# Reading the interface between a minibinder and a cupin protein

The target is a Cupin 2 conserved barrel domain-containing protein from leotiomyceta: MKSSKAAEAEVRSWGYRHVFTWTDSANGNNEKPKRSTHTPPPRPFTNIHVKAHYAPHTHSGKTTHLILRGGLTMAYPDDATPRKETLGVGARWDVEANRKHEVWVGEEGCTYVIGE

The starting binder has 94 residues: MIERLLEKVKENFTEEQLDILREILRDVQEKIENGTFEAKKTFEELLKYEEKYGIDIDVNAEDNAAKVMFEDNSPLFIKVEEEEDGKLGIYLIQ

Folding the sequences together gives this model.
């Protein structure tokens, strides 16, 4: 497994200036302490947090993502026939500037290097 | 300065969300201007906004970064980097 520092150096070598590593858990960002959650209609499923999902968004410049651990699923919702694609360790995913995209974090979470 | 940063991301957020981001970014910028920026402390102080506005803030002090996630799952990474002249700059990513 490539260390995050080695992976960041590789992404910088591809020409990206702002490079850092991020880890998303399968339950979204850091599990929050439980609040009293009994008041909304309790559902039978464990509440996998909305934070395991990145709503459709754009970037003003092109970006890259290099998966180091776990995986993610992505889609381009504005494509004529949108398809979800699941990416695992070692995958590189580049997004053109201003192309709207959407992301779901995999069941094991995802550690990846972002470059912009 | 903050408005120039937000211009690059404003299409991803509602006006209410942008107002929240202005408040967050002003806090970070003040620490930089006062010479008191320290990633762990500065970004952890932003956690007060989680309860105030019902948003999620995830801090990665090792990379001088924080992620803001609104209830509609609209994301923003805030990164602080040292520029060539040794001054700290704020960068908005994603």
């Amino acid at each position: 497994m490539k260390s995050s520092k080695a992976a960041e150096a590789e992404v910088r070598s591809w020409g990206y200036r702002h490079v850092f590593t991020w880890t998303d858990s399968a339950n979204g960002n850091n599990e929050k302490p439980k609040r009293s959650t009994h008041t909304p209609p309790p559902r039978p499923f464990t509440n996998i947090h909305v934070k395991a999902h990145y709503a459709p968004h754009t970037h003003s410049g092109k970006t890259t993502h290099l998966i180091l651990r776990g995986g993610l699923t992505m889609a381009y919702p504005d494509d004529a026939t949108p398809r979800k694609e699941t990416l695992g360790v070692g995958a590189r995913w580049d997004v053109e500037a201003n192309r709207k995209h959407e992301v779901w974090v995999g069941e094991e979470g995802c550690t990846y290097v972002i470059g912009e | 300065m903050i408005e120039r940063l937000l211009e690059k991301v404003k299409e991803n957020f509602t006006e209410e969300q942008l107002d929240i981001l202005r408040e967050i970014l002003r806090d970070v910028q003040e620490k930089i201007e006062n010479g008191t920026f320290e990633a762990k402390k500065t970004f952890e102080e932003l956690l007060k906004y989680e309860e105030k506005y019902g948003i999620d803030i995830d801090v990665n002090a090792e990379d001088n970064a924080a992620k803001v996630m609104f209830e509609d799952n609209s994301p923003l990474f805030i990164k602080v980097e040292e520029e060539e002249d040794g001054k700290l700059g704020i960068y908005l990513i994603q």

The site centers on target strands that expose H18, F20, W22 and Y54, with charged D24 and E116 and loop residues such as K32 and H57 nearby. The binder meets them mainly with its own strands. Each candidate is compared with the parent sequence, the best design up to that point. However plausible, all structures and binding effects here are predictions, not measurements.

## I55Y/D58L

Problem: What follows from I55Y/D58L, in a binder loop and strand 1?

Solution: Predicted affinity is lower. Neither residue at binder position 55 makes steady contact. Unlike the aspartate, L58 misses target W22, lying against N29 and K32. That loss may matter, though the two mutations are not separated.

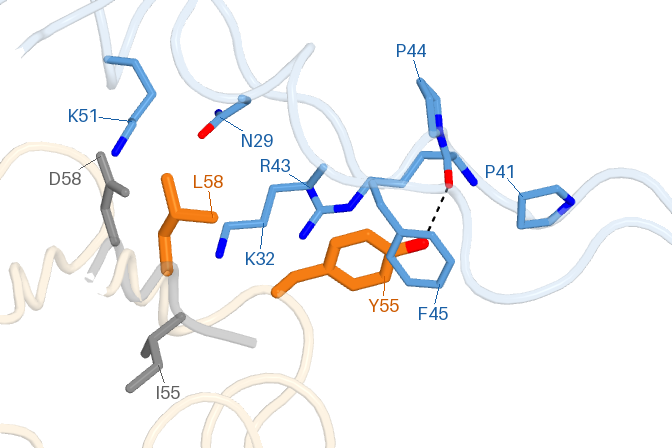
I55Y/D58L, with old side chains in gray, new ones in orange and target residues, including N29, K32 and K51, in blue. Throughout, dashed lines are the polar contacts of just the one model drawn; the text counts only contacts that most of the models share.

## F77M

Problem: How does F77M, in binder strand 3, fare?

Solution: It is expected to hurt. Phenylalanine rests on target F20, W22 and I114, while methionine reaches only the first two. A flat, rigid ring probably fits this aromatic patch better than a flexible chain.

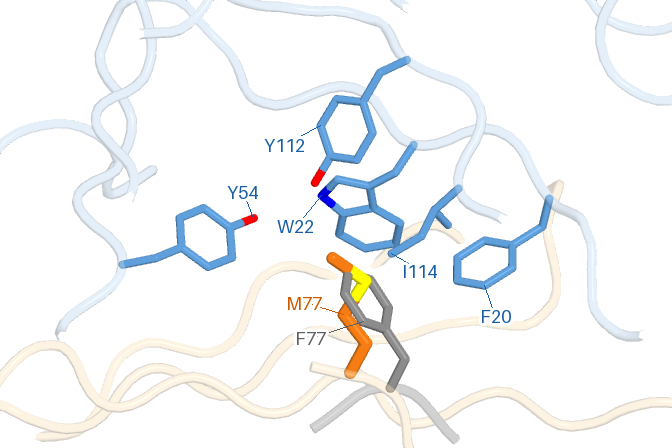
F77M beside target F20, W22 and I114.

## S74L/F77E/I93L

Problem: What does S74L/F77E/I93L do in binder strands 3 and 4?

Solution: The modelled interface deteriorates sharply, and the binder cannot be placed reliably. Previously, binder S74 grazed target A55, and binder I93 touched target H18, F20 and E116. Putting a charge on the aromatic patch through F77E is a plausible cause, but any of the three could contribute.

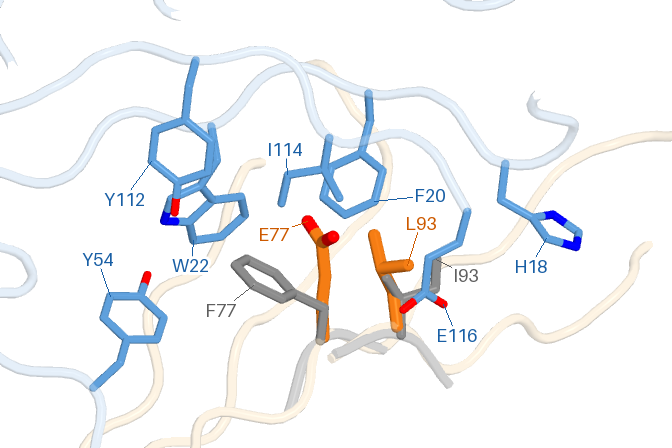
F77E and I93L, overlaid on the earlier pose, near target H18, F20 and W22.

## D58H/P75K/E81K

Problem: What comes of D58H/P75K/E81K, in binder strands 1 and 3?

Solution: Predicted affinity falls. Binder H58 keeps target W22 but loses N29, and binder K75 stays on target Y54 while swapping packing on H57 for a hydrogen bond. Binder K81 gives up the glutamate's hydrogen bond and packing with target H18, bonding to the R17 backbone instead. No single mutation can be blamed.

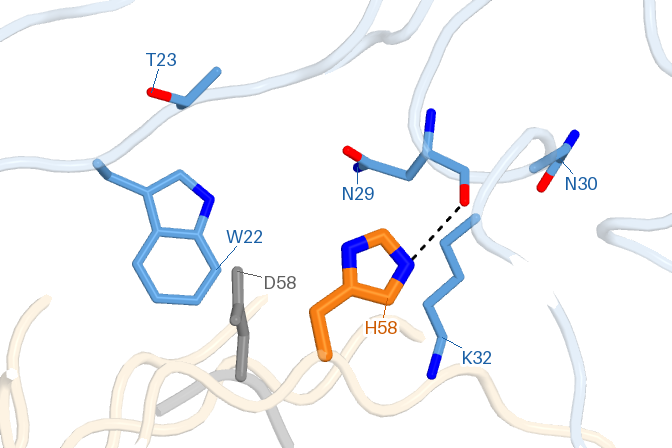
D58H near target W22, N29 and K32.

## K67V

Problem: What is the effect of K67V in binder strand 2?

Solution: The modelled interface deteriorates. Lysine lies along target W22 and Y54, forms a salt bridge with D24 and hydrogen-bonds to Y54. Valine retains only the W22 contact, suggesting that this position needs both reach and positive charge.

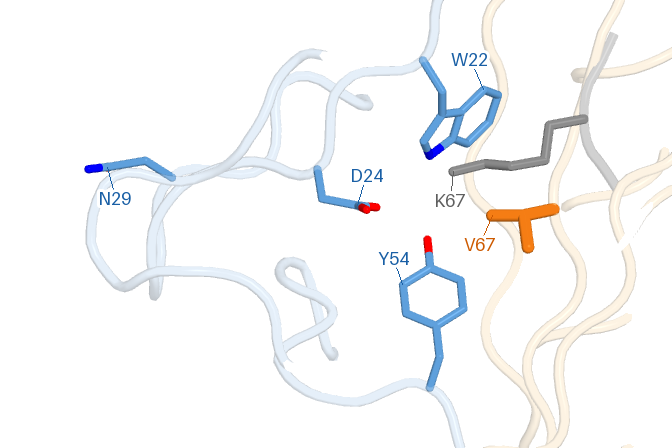
K67V among target W22, D24 and Y54.

## E50D/F77S

Problem: How does E50D/F77S, in binder helix 3 and strand 3, compare with the parent sequence?

Solution: The pair is expected to hurt. The shorter binder D50 loses the salt bridge to target K32, and binder S77 merely brushes target F20. Both an ion pair and hydrophobic cover disappear, so either loss could be responsible.

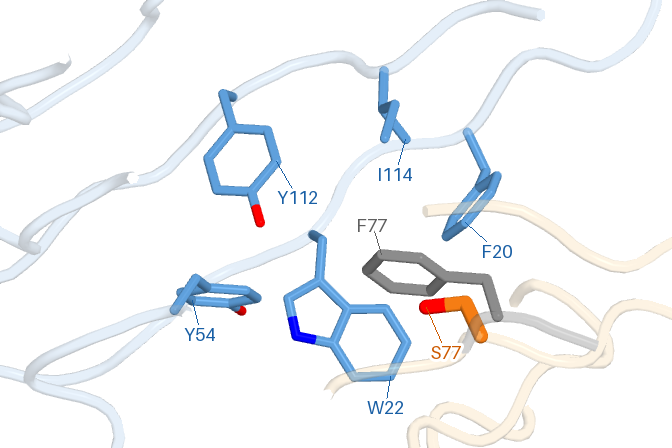
F77S facing target F20, W22 and I114.

## D56L

Problem: What happens with D56L in binder strand 1?

Solution: Predicted affinity is about the same. Aspartate touches target N29 and K51 and pairs with K32, whereas leucine simply leans on K32. This salt bridge appears dispensable, perhaps because water competes for it. The mutation is not kept.

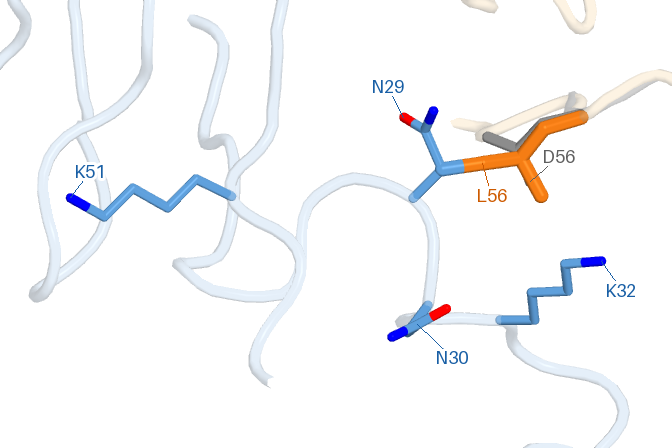
D56L near target N29, K32 and K51.

## P75I

Problem: How does the interface respond to P75I in binder strand 3?

Solution: It deteriorates in the model. Proline sits against target Y54 and H57, but isoleucine touches only Y54, and binder K67 stops packing on that tyrosine. The bulkier side chain may disturb the fit around the ring.

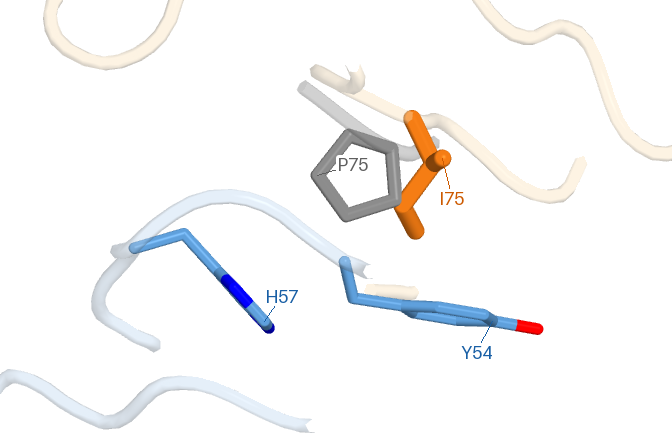
P75I beside target Y54 and H57.

## A65V

Problem: What does A65V do in binder strand 2?

Solution: It is expected to help, and this candidate becomes the parent sequence. Alanine touches only target F20, while valine spans F20 and W22. Its extra methyl groups probably fill space beside the rings, and branched residues suit strands. The gain comes despite losses elsewhere, including the contact between binder F77 and target I114.

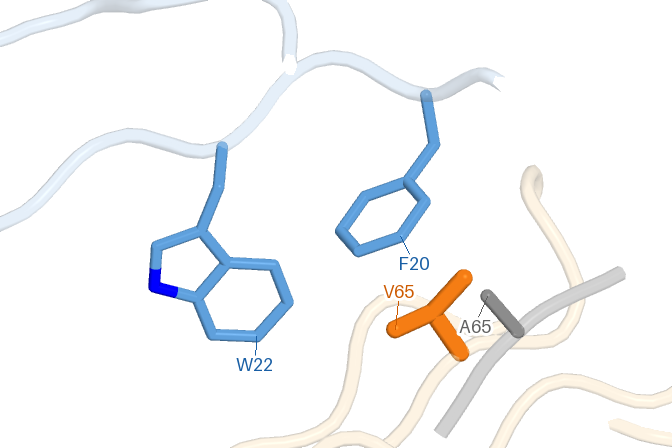
A65V beside target F20 and W22.

## D58E

Problem: What results from lengthening an acid in binder strand 1 with D58E?

Solution: The modelled interface holds level, and the parent sequence stays. Both acids rest on target W22. Glutamate also approaches the like-charged target D24, with no evident net cost.

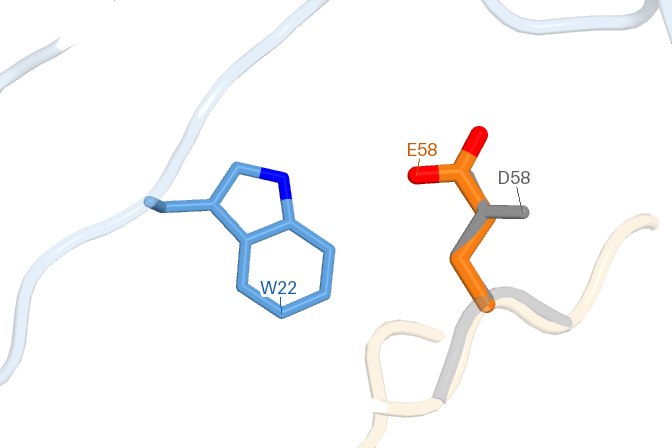
D58E next to target W22.

## D56G/K67V/N73M

Problem: How does D56G/K67V/N73M, across binder strands 1 to 3, fare?

Solution: Predicted affinity is far lower, with no dependable binding pose. In the parent sequence, binder D56 and K67 form salt bridges with target K32 and D24, and the binder N73 side chain hydrogen-bonds to target N29 and H53. The replacements lack those polar groups. K67V was unfavorable alone, and the others may compound it.

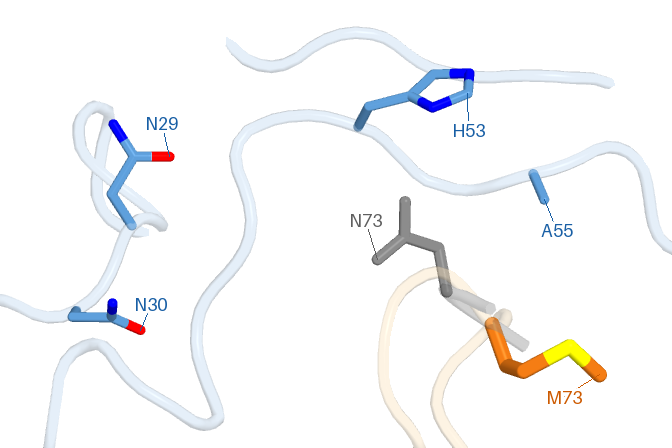
N73M near target N29, H53 and A55.

## Q94H

Problem: What does Q94H do at the binder's C-terminus?

Solution: It is expected to make little difference and is not adopted. Histidine keeps the packing and backbone hydrogen bond with target H59 and adds a side-chain bond there, but the backbone bond to target H57 goes. The changes may cancel.

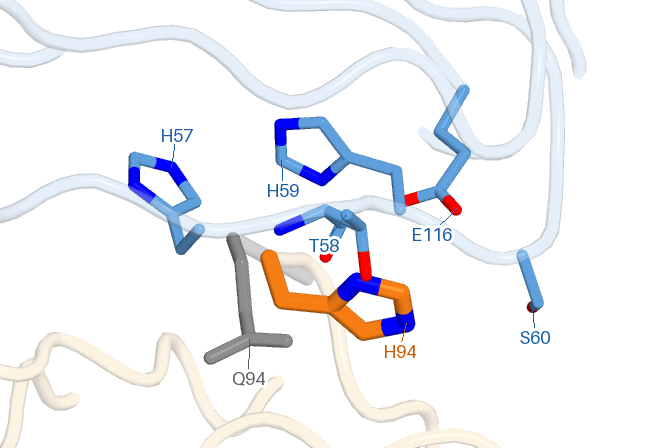
Q94H near target H57, H59 and E116.

## D56E

Problem: What is the effect of D56E in binder strand 1?

Solution: Predicted affinity barely moves, so the parent sequence stands. Glutamate touches target N29 and K32 and hydrogen-bonds to the N30 backbone. The salt bridge with K32 passes to binder D58, which may compensate.

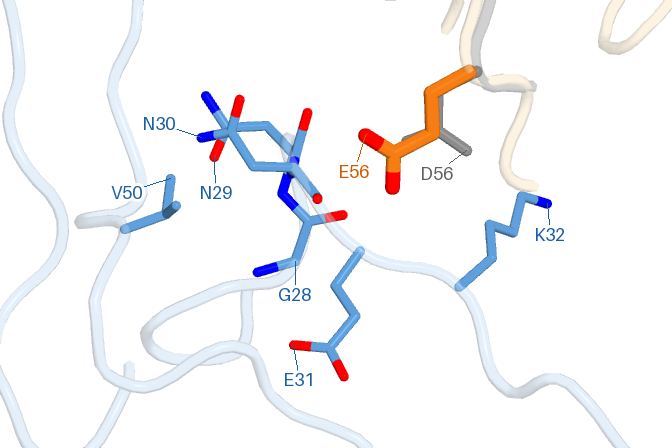
D56E beside target N29, N30 and K32.

## K8L/K67D/N73L

Problem: What follows from K8L/K67D/N73L, in binder helix 1 and strands 2 and 3?

Solution: The combination is expected to hurt badly, and no trustworthy pose emerges. Binder K8 had only skimmed target S60. Likelier causes are K67D, which would face target D24 with a like charge, and N73L, which removes a hydrogen-bonding amide, though neither is isolated.

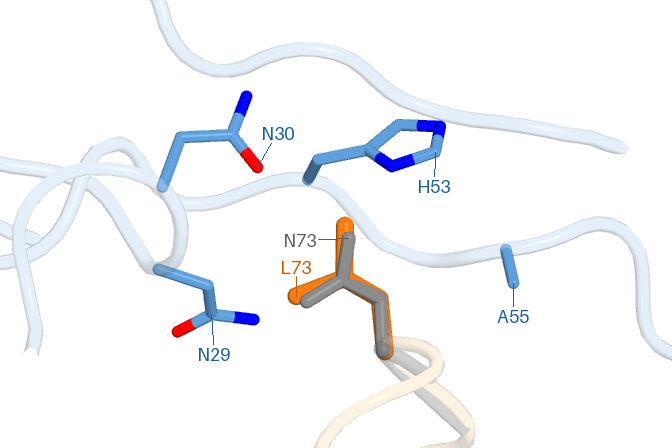
N73L, overlaid on the earlier pose, near target N29, H53 and A55.

## D63Y/K67R

Problem: What comes of D63Y/K67R, in a binder loop and strand 2?

Solution: The modelled interface improves, and both mutations join A65V in the parent sequence. Binder D63 paired with target K5 but sat near the like-charged E8. Tyrosine instead hydrogen-bonds to target E8 and lies against E8, F20 and T21, while binder E62 picks up target K5.

Binder R67 preserves the salt bridge to target D24, the hydrogen bond to Y54 and the W22 contact, with other packing shifting from Y54 to N29. Relieved repulsion and added packing could explain the gain, but the credit belongs to the pair.

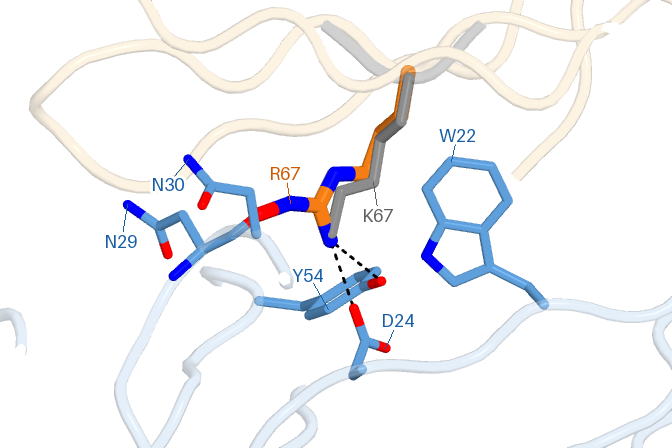
K67R among target W22, D24, N29 and Y54.

## D56E with Y63 and R67 present

Problem: How does D56E behave in this parent sequence?

Solution: Predicted affinity is essentially unchanged, and the candidate is set aside. Here aspartate touches and hydrogen-bonds to target N30, while glutamate finds no lasting partner. That loop contact seems to contribute little.

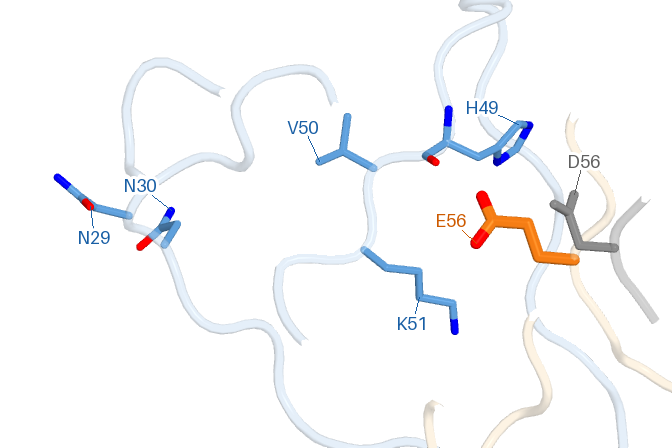
D56E near target N29, N30 and K51.

## D56E/E84D

Problem: What does D56E/E84D, in binder strand 1 and a loop, do?

Solution: The modelled interface is neither better nor worse, so the parent sequence remains. Binder position 56 trades target N30 for K32, apparently an even exchange. Binder position 84 has no stable contact before or after.

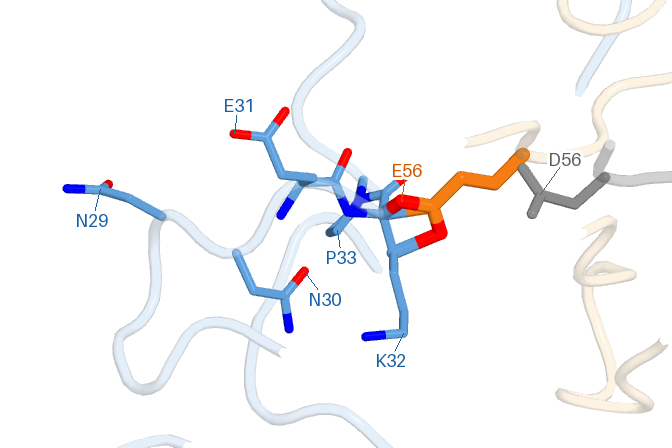
D56E near target N30 and K32.

## E84D

Problem: What happens with E84D alone?

Solution: It is expected to be neutral and is not kept. Neither acid in this binder loop engages the target steadily, and the charge is conserved.

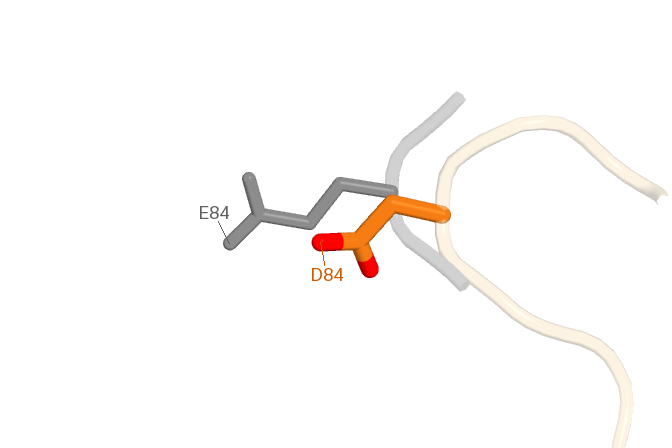
E84D, with no target residue close enough to show.

## D56E/P75A/Y91V

Problem: How does D56E/P75A/Y91V, in binder strands 1, 3 and 4, fare?

Solution: Predicted affinity is higher, and all three are kept. Binder E56 loses target N30, binder A75 keeps target Y54 but not H57, and binder V91 touches target H18 as tyrosine did. These contacts do not explain the gain. Since D56E alone was neutral, P75A, Y91V or the combination probably matters, perhaps through strand geometry: alanine restores a backbone NH, and valine favors strands.

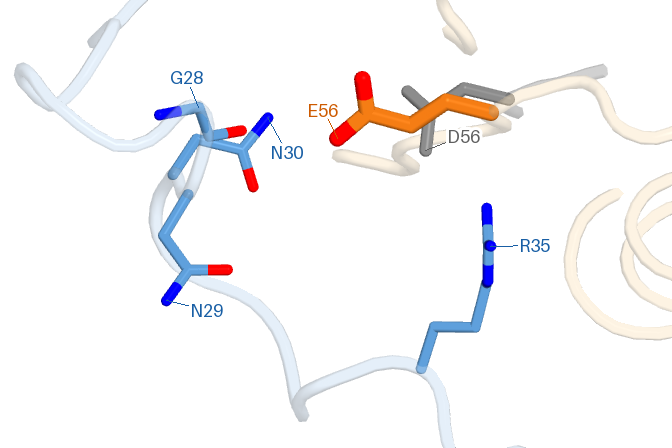
D56E near target N29, N30 and R35.

## A65V/D63Y/K67R/D56E/P75A/Y91V together

The best design overall has a confidently modelled interface and is predicted to be far better than the start: MIERLLEKVKENFTEEQLDILREILRDVQEKIENGTFEAKKTFEELLKYEEKYGIEIDVNAEYNVARVMFEDNSALFIKVEEEEDGKLGIVLIQ

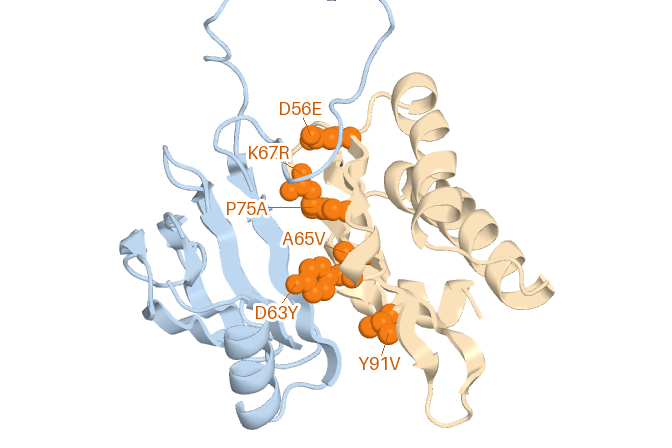
The whole complex, with the target in pale blue, the binder in pale orange and mutated side chains as orange spheres.

## What this target wants

The predictions favor hydrophobic cover over target F20 and W22, supplied by phenylalanine at binder position 77 and valine at 65. Beside that patch, they favor a long, positive side chain at binder position 67, reaching target D24 and Y54. Arginine there is favored together with tyrosine at binder position 63, which replaces an acid near target E8.

Around this center, the best design keeps binder N73 bonded to target H53 and the A55 backbone, binder E81 to target H18, and binder N12 to target T58. Small residues seem to suit binder position 75, against target Y54, with alanine favored in a combination that includes valine at 91. Binder position 56 tolerates leucine or glutamate, 58 and 84 accept either acid, and 94 accepts histidine, none with a predicted gain alone.

The predictions argue against giving up the ring at binder position 77, placing a short or acidic residue at 67, or adding bulk at 75. Removing the acid at 58 or the amide at 73 also looks risky, although that evidence comes only from combined mutations.